The target is a SAV-6107-like HEPN domain-containing protein from Corynebacterium, possibly a single domain of it.

Target sequence: MAKIISATTRFVGAGTAVDRGTRRADFILKARALLGQSRRHREAGEWELALETAYQAALRSAGARISGSAVSRRRRRPSGAWEQLRLVDESGERRAAEFEQYSRLRSRVASGLEPDVDHVIVNRIMAMAEEFLAEVELEAGWTTAAA

Starting minibinder: MKKFTLIIIEAKKPVSEEELNKLVDGAIEILKKFDPEGNWTLEVKTGENGYPEIKIRVLESVLDDVLANTFDFATFNIMVDDGPFTIKVEPDNQ

Predicted complex (target, then binder):
């Protein structure tokens, strides 16, 4: 059975011109919204969607850290999020390794090839995504509250 | 002898030519990375819903790597602002 999963952000933002600090804040707000969606999916017993939204939140968290780093200014950089995150610093290296190990599981679940995902694994991914985002939020000084 | 499977990337809403081309180019780079001998095909067409559809035929032996990297690429590079694509697979496993 094929399952179609797509990410949409529910962040209500207004800016079209964004500097590096504002872009980082936008990533953080989107990541936080996705984790909220993830918890709601889990509560409703929708474990595949809980995994997907948590994994997407981790990707947005990576985007936030990358956007605040010298990596975002390089003329040439890898197209992959985890590859870029590894270039930021040692902490980025650890986070990339943590989430990249679930890339195949996420893609199999999202495409319907893994119909009964292990709830323990989903909870672990959600916890990891929360920890990563909290770390990014702390680094940003809680600038996500204002437009 | 060789077994193939399909990765179907479907737009759920209108997409810009830029977004479509970016996804196609990214998918081709991924395919070249995991199957440099070129045992894959990629077709772009109009799907049943009237929006773009990308149909990728790949060797079963590289499906997991191509699929995972395509999902990660699309999520990070295409769906950051408004993720209009979904990805599914029809396995040719059995």
């Amino acid at each position: 059975m094929a399952k179609i999963i797509s990410a949409t952000t529910r962040f209500v933002g207004a800016g079209t011109a964004v500097d590096r600090g504002t872009r980082r804040a936008d990533f953080i707000l989107k990541a936080r919204a996705l984790l909220g969606q993830s918890r709601r999916h889990r509560e409703a017993g929708e474990w595949e969607l809980a995994l997907e939204t948590a994994y997407q939140a981790a990707l947005r968290s990576a985007g936030a850290r990358i956007s605040g780093s010298a990596v975002s200014r390089r003329r040439r950089r890898p197209s992959g999020a985890w590859e870029q995150l590894r270039l930021v610093d040692e902490s980025g290296e650890r986070r990339a390794a943590e989430f990249e190990q679930y890339s195949r599981l996420r893609s199999r679940v999202a495409s319907g090839l893994e119909p009964d995902v292990d709830h323990v694994i989903v909870n672990r991914i959600m916890a990891m995504a929360e920890e990563f985002l909290a770390e990014v939020e702390l680094e940003a000084g809680w600038t996500t509250a204002a437009a | 002898m060789k077994k193939f499977t399909l990765i179907i990337i479907e737009a759920k809403k209108p997409v810009s030519e830029e977004e479509l081309n970016k996804l196609v180019d990214g998918a081709i780079e991924i395919l070249k990375k995991f199957d440099p001998e070129g045992n894959w095909t990629l077709e772009v067409k109009t799907g049943e819903n009237g929006y773009p559809e990308i149909k990728i035929r790949v060797l079963e032996s590289v499906l997991d790597d191509v699929l995972a990297n395509t999902f990660d690429f699309a999520t990070f590079n295409i769906m950051v602002d408004d993720g209009p694509f979904t990805i599914k697979v029809e396995p040719d496993n059995q």

All structures and binding effects described here were computed, not measured.

## Step 1: Positions 73 and 89

For the binder carrying Phe73 to Thr and Val89 to Leu, predicted association was strongly disfavored relative to the starting design. Phe73, in helix 2, had rested against target Ser79, and Val89, in strand 4, against target Leu113. The variant could not be placed reliably, and either change may have spoiled the fit.

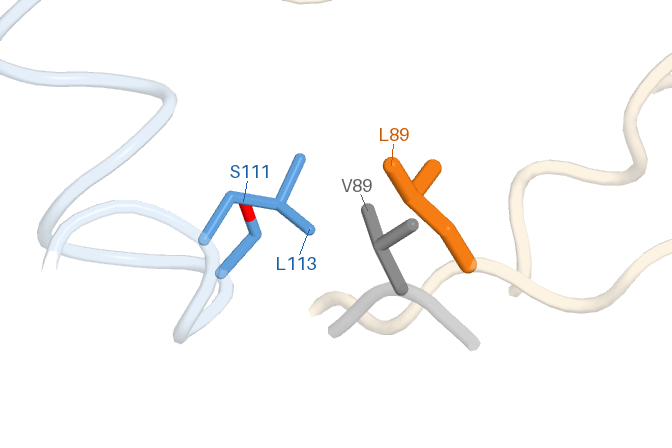
Val89 to Leu near target Ser111 and Leu113, with the old side chain gray, the new one orange and target residues blue. Here and below, any dashes link polar atoms that lie close in one sampled model; the description keeps to bonds found in a majority of the models.

## Step 2: Helix 2 and a loop

Ala68 to Leu, Phe71 to Glu, Phe76 to Gln and loop Gly83 to Val yielded a much looser predicted binder, with no dependable pose. Phe71 had covered target Arg106, Ser107, Ala110 and Ser111, and Phe76 target Gly63 and Ala81. Polar replacements plausibly suited these patches poorly, though Leu68 might also have crowded target Ser103 and Arg104.

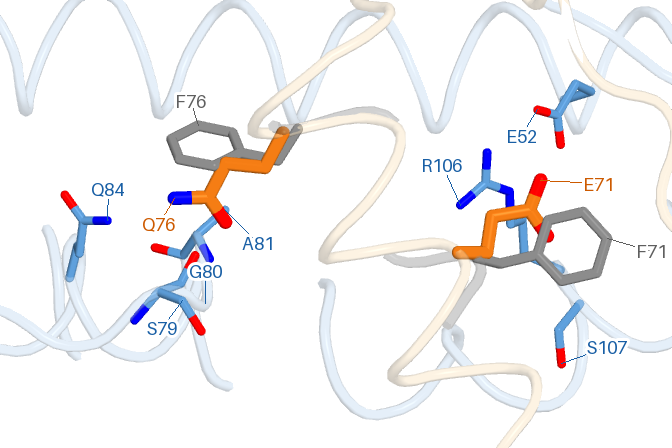
Phe71 to Glu and Phe76 to Gln, overlaid on the earlier pose near target Ala81, Arg106 and Ser107.

## Step 3: Position 73 and strand 4

With Phe73 to Asn, Phe85 to Asn, Val89 to Met and Pro91 to Met, predicted recognition deteriorated sharply. The binder's placement became uncertain after changes to the same two contacting positions as in step 1. Phe85 and Pro91 had made no lasting target contact but may have supported the fold.

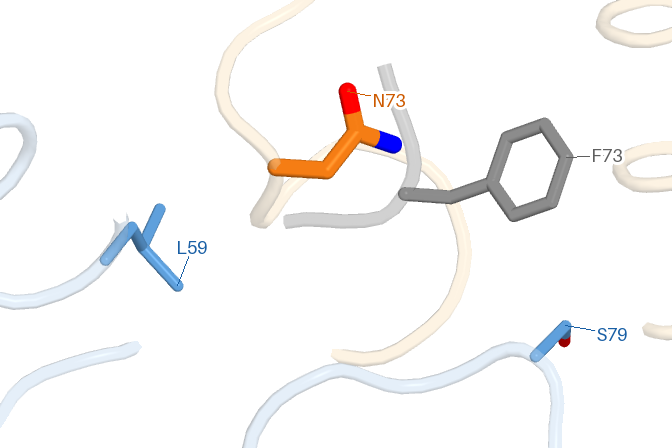
Phe73 to Asn, overlaid on the earlier pose near target Leu59 and Ser79.

## Step 4: Positions 67 and 71

The variant with Leu67 to Glu and Phe71 to Leu was predicted to be about equivalent to the best design so far. In a shifted pose, Glu67 traded packing on target Ser107 for a hydrogen bond to Ser111. Leu71 still reached target Arg106 and Ser107 but not Ala110 or Ser111, and binder Asp64 lost its salt bridge to target Arg108. Gains and losses may have cancelled.

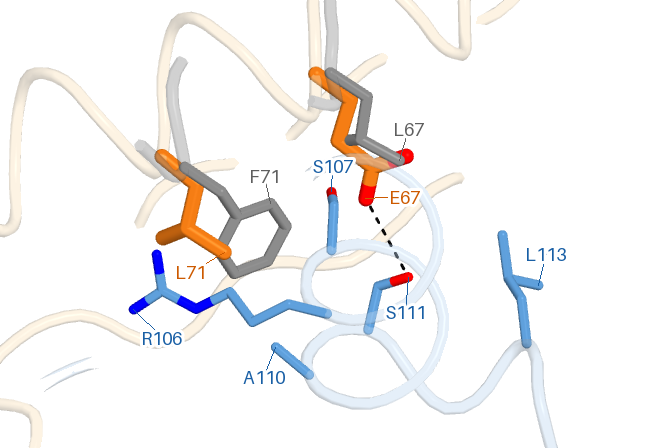
Leu67 to Glu and Phe71 to Leu near target Arg106, Ser107, Ala110 and Ser111.

## Step 5: Position 85

Phe85 to Tyr and the best design so far were predicted to bind about equally. Neither ring engaged the target steadily from this strand 4 position, and the starting design stayed in place.

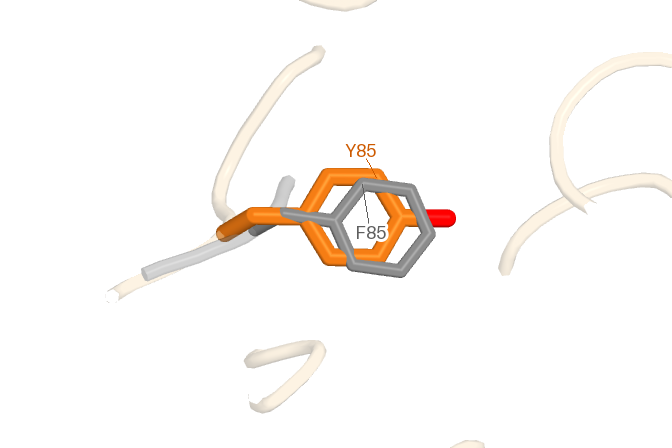
Phe85 to Tyr, with no target residue close enough to draw.

## Step 6: Helix 2 and position 91

For the binder carrying Ala68 to Arg, Asp72 to Asn, Phe76 to Trp and Pro91 to Phe, modelled association was heavily disfavored, and no clear pose emerged. Asp72 had formed a salt bridge with target Arg106 and hydrogen bonds with Tyr55 and Ser103. Losing its charge, placing Arg68 beside target Arg104 or enlarging the ring at 76 could each have hurt.

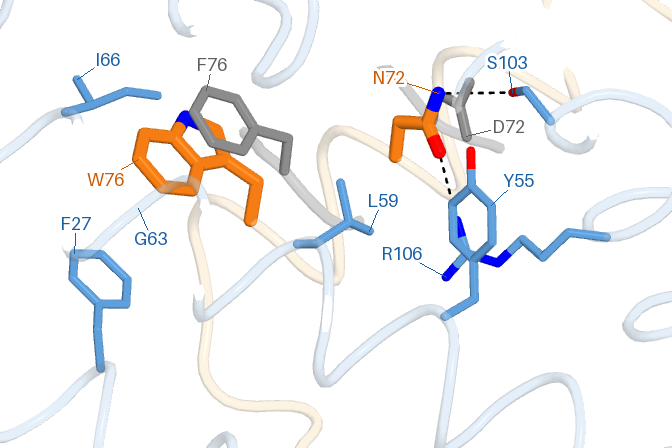
Asp72 to Asn and Phe76 to Trp near target Tyr55, Gly63, Ser103 and Arg106.

## Step 7: Positions 76 and 77

Phe76 to Ala with Asn77 to Gln yielded a far looser predicted binder that lacked a trustworthy pose. Alanine probably left the space over target Gly63 and Ala81 unfilled, and the longer glutamine may have missed Asn77's hydrogen bond to the backbone of target Ser79.

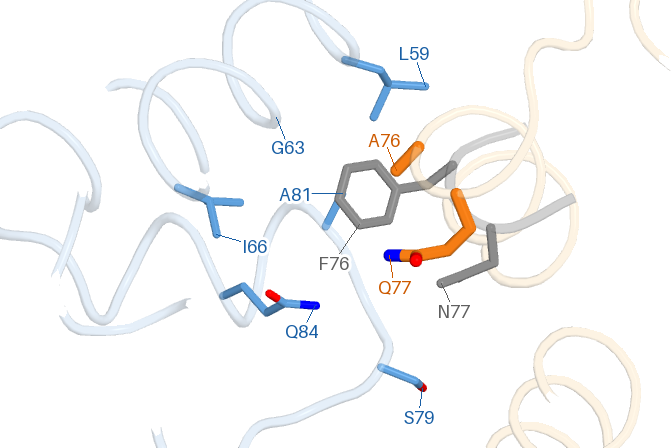
Phe76 to Ala and Asn77 to Gln near target Gly63, Ser79 and Ala81.

## Step 8: Positions 65 and 87

With Asp65 to Leu and Ile87 to Tyr, computed recognition fell steeply, leaving the pose unresolved. Leucine could not reproduce Asp65's salt bridge from helix 2 to target Arg104. Ile87, in strand 4, had only grazed target Ala110 and Ser111, where tyrosine may have been too bulky.

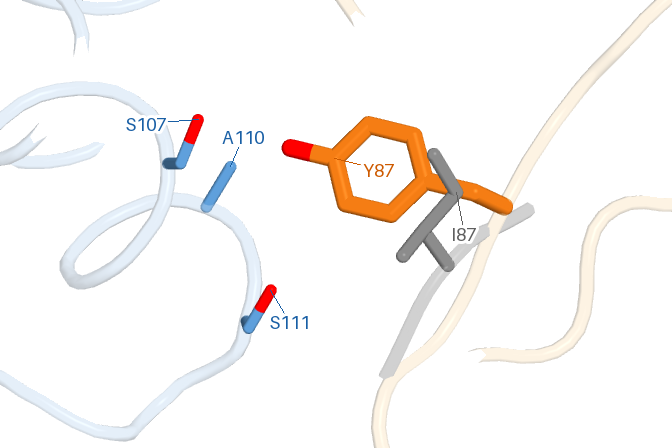
Ile87 to Tyr near target Ser107, Ala110 and Ser111.

## Step 9: Positions 68 and 75

The variant with Ala68 to Ser and Thr75 to Ser was a stronger predicted binder and became the best design so far. Ser68 kept contact with target Arg104 but not Ser103. Ser75 gave up packing on target Gln56 and Leu59, retained the hydrogen bond to Arg106 and added a backbone hydrogen bond with Arg60. The pose shifted, so dropping threonine's methyl may have helped helix 2 reseat, though neither change was tested alone.

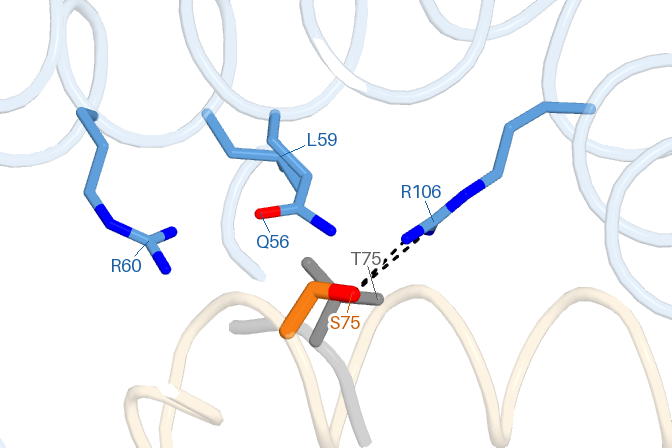
Thr75 to Ser near target Gln56, Leu59, Arg60 and Arg106.

## Step 10: Positions 72 and 89

Asp72 to Phe with Val89 to Leu was predicted to bind far more weakly than the best design so far, with no settled pose. Phenylalanine could supply none of Asp72's polar bonds to target Tyr55, Ser103 and Arg106. That was a likely cause, but Leu89, beside target Leu113, had also appeared in step 1.

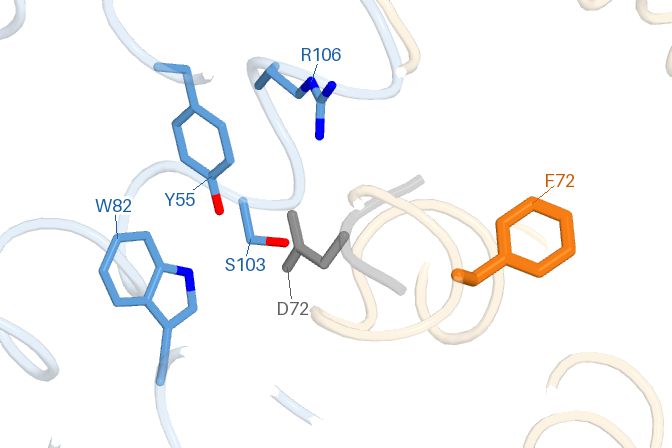
Asp72 to Phe, overlaid on the earlier pose near target Tyr55, Trp82, Ser103 and Arg106.

## Step 11: Position 10

For the binder carrying Glu10 to Thr, predicted association was favored over the best design so far, and the change was kept. This strand 1 position had no stable target contact before or after, so the effect seemed indirect, perhaps reflecting threonine's preference for strands. As the pose moved, binder Leu67 gained target Ser111 and binder Ile87 gained Ala110. Binder Phe71 picked up target Glu52 but lost Ser111 and a backbone hydrogen bond with Arg106.

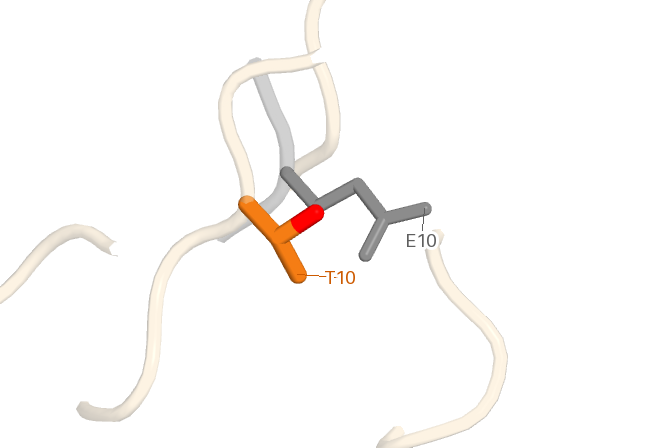
Glu10 to Thr, with no target residue within drawing range.

## Step 12: Positions 28 and 82

Ile28 to Val with Asp82 to Thr yielded roughly equivalent predicted binding and was not kept. Position 28, in helix 1, lay off the interface, and loop Asp82 had merely brushed target Leu34, Gln37 and Gln56. Binder Val80 gained packing on target Phe27, while binder Met79 lost its packing on Arg60.

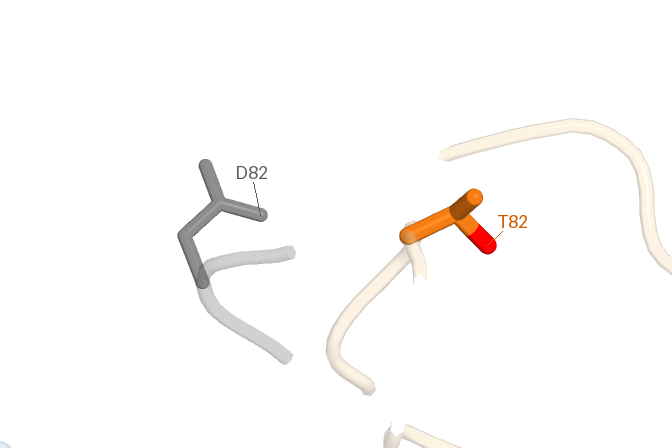
Asp82 to Thr, with no target residue near enough to show.

## Step 13: Both helices and strand 2

With Asp25 to Pro, Thr41 to Ile, Leu67 to Arg and Ser75 to Gly, predicted recognition deteriorated severely, and no reliable pose was found. Arg67 put positive charge near target Arg108, and Gly75 lacked a hydroxyl for target Arg106. Positions 25 and 41 had been outside the interface, but proline could have disrupted helix 1.

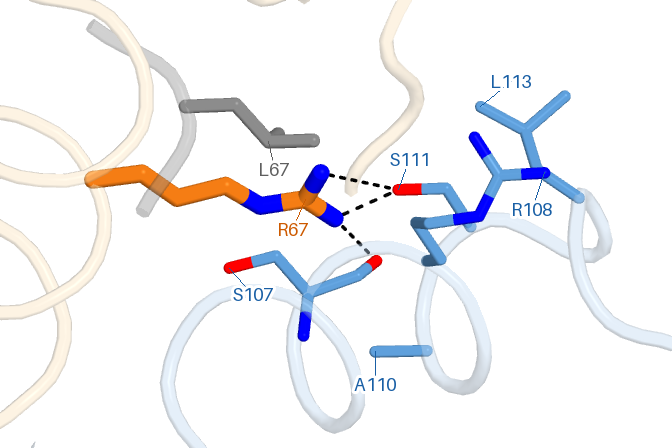
Leu67 to Arg near target Ser107, Arg108 and Ser111.

## Step 14: Positions 6, 71, 74 and 88

The variant with Leu6 to Phe, Phe71 to Trp, Ala74 to Ile and Lys88 to Arg was a stronger predicted binder, and all four changes were carried forward. Trp71 packed on target Arg106, Ser107 and Ala110 and hydrogen-bonded to Glu52, which phenylalanine, lacking the indole NH, had only leaned against. Binder Met79 and Val80 gained backbone hydrogen bonds with target Arg60, though Met79 stopped packing on it. Positions 6 and 74 made no steady contact, and 88 still only skimmed target Ser111. Trp71 was the most direct explanation, but it was not isolated.

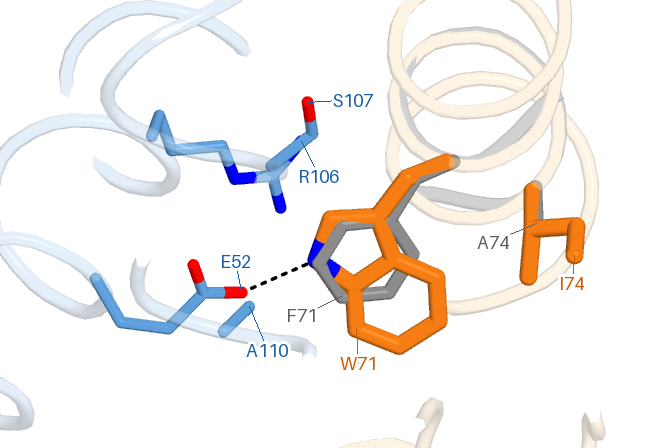
Phe71 to Trp and Ala74 to Ile near target Glu52, Arg106, Ser107 and Ala110.

## Step 15: Position 18

Glu18 to Ala was predicted to bind about as well as the best design so far and was set aside. This helix 1 position held no consistent target contact either way. Elsewhere, binder Val89 lost its packing on target Ser111.

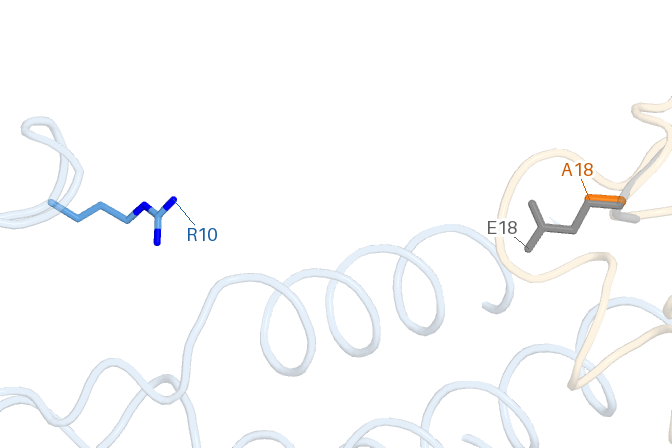
Glu18 to Ala near target Arg10.

## Step 16: Position 80

For the binder carrying Val80 to Pro, modelled association was on par with the best design so far, which was retained. Valine had packed on target Lys30 and made a backbone hydrogen bond with Arg60. Proline swapped those roles, apparently an even trade for this loop, and binder Val89 again slipped off target Ser111.

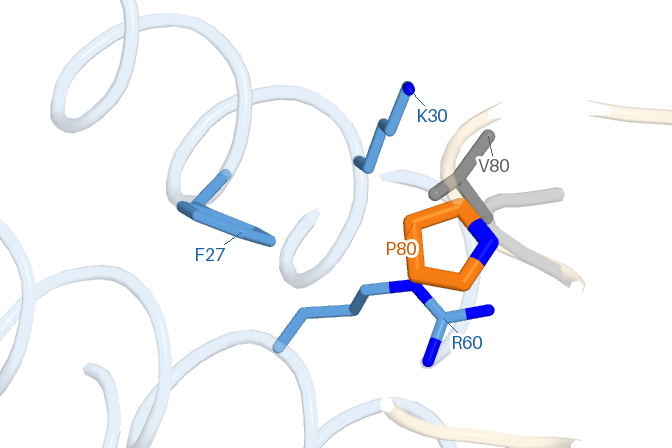
Val80 to Pro near target Phe27, Lys30 and Arg60.

## Step 17: Positions 71 and 75

Trp71 to Phe with Ser75 to Thr, restoring both starting residues, yielded a looser predicted binder. The hydrogen bond to target Glu52 disappeared, binder Leu67 lost target Ser111, and binder Ile87 lost both Ala110 and Ser111. Thr75 regained target Gln56 and Leu59, Phe71 regained Ser111 and its backbone bond with Arg106, and binder Lys33 formed a salt bridge with target Glu83, but these did not compensate. The result supported Trp71 and Ser75 as a pair.

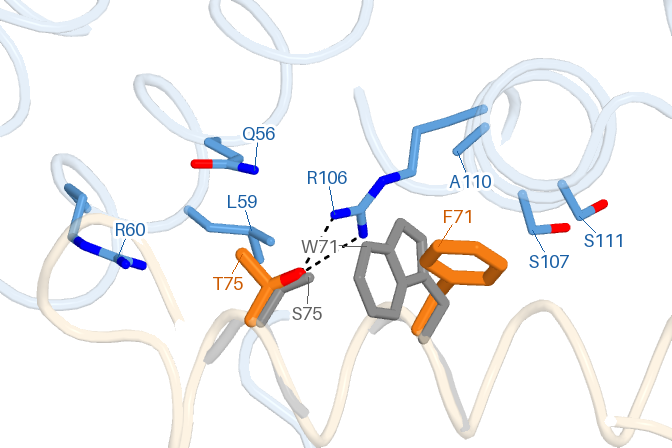
Trp71 to Phe and Ser75 to Thr near target Gln56, Leu59, Arg106 and Ser111.

## Step 18: Positions 79 and 81

With Met79 to Asp and Asp81 to His, predicted recognition was essentially unaltered, and neither loop change was kept. Asp79 lost the backbone hydrogen bond with target Arg60 and barely reached it, despite their opposite charges. His81 gave up a faint contact with target Gln56, and binder Val89 lost target Ser111.

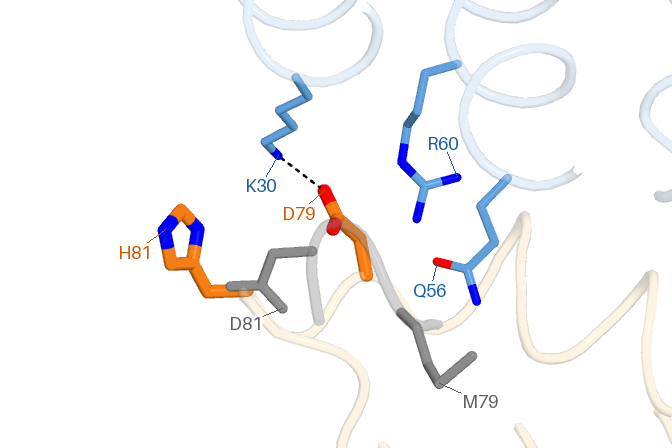
Met79 to Asp and Asp81 to His near target Lys30, Gln56 and Arg60.

## What the predictions favored

The best design overall came from step 14 and included the changes from steps 9 and 11. It was predicted to bind far better than the start, with a confidently modelled interface.

Final sequence: MKKFTFIIITAKKPVSEEELNKLVDGAIEILKKFDPEGNWTLEVKTGENGYPEIKIRVLESVLDDVLSNTWDFISFNIMVDDGPFTIRVEPDNQ

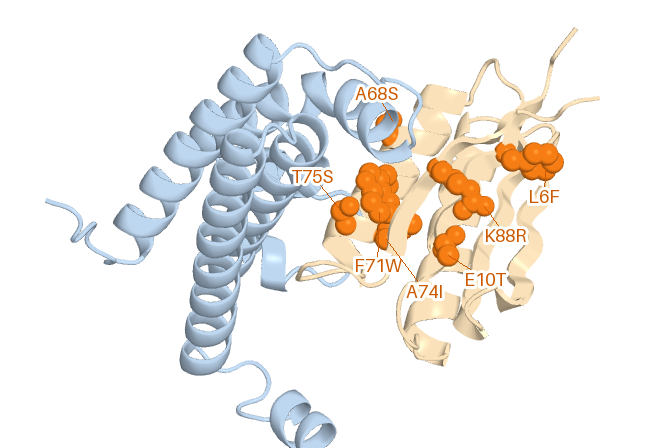
The final complex, with the target pale blue, the binder pale orange and side chains that differ from the start as orange spheres.

Helix 2 carried most of the interface. The predictions favored acidic side chains facing the target's arginines: Asp64 at Arg108, Asp65 at Arg104 and Asp72 at Arg106, with Asp72 also bonding to target Tyr55 and Ser103. They favored Trp71, able both to pack and to donate a hydrogen bond to target Glu52, alongside small serines at 68 and 75. Binder Phe73 and Asn77 held target Ser79, while Phe76 covered target Leu59, Gly63 and Ala81.

Outside that helix, the predictions favored Thr10 and retained the hydrophobic Ile87 and Val89 against target Ala110, Ser111 and Leu113. The loop at 79 to 82 tolerated substitution. Variants that removed the charge at 65 or 72, replaced Phe73, Phe76 or Val89, enlarged 68 or 87 substantially, or put arginine at 67 all fared far worse in prediction. Those changes are best avoided, though each was seen only in combination with others.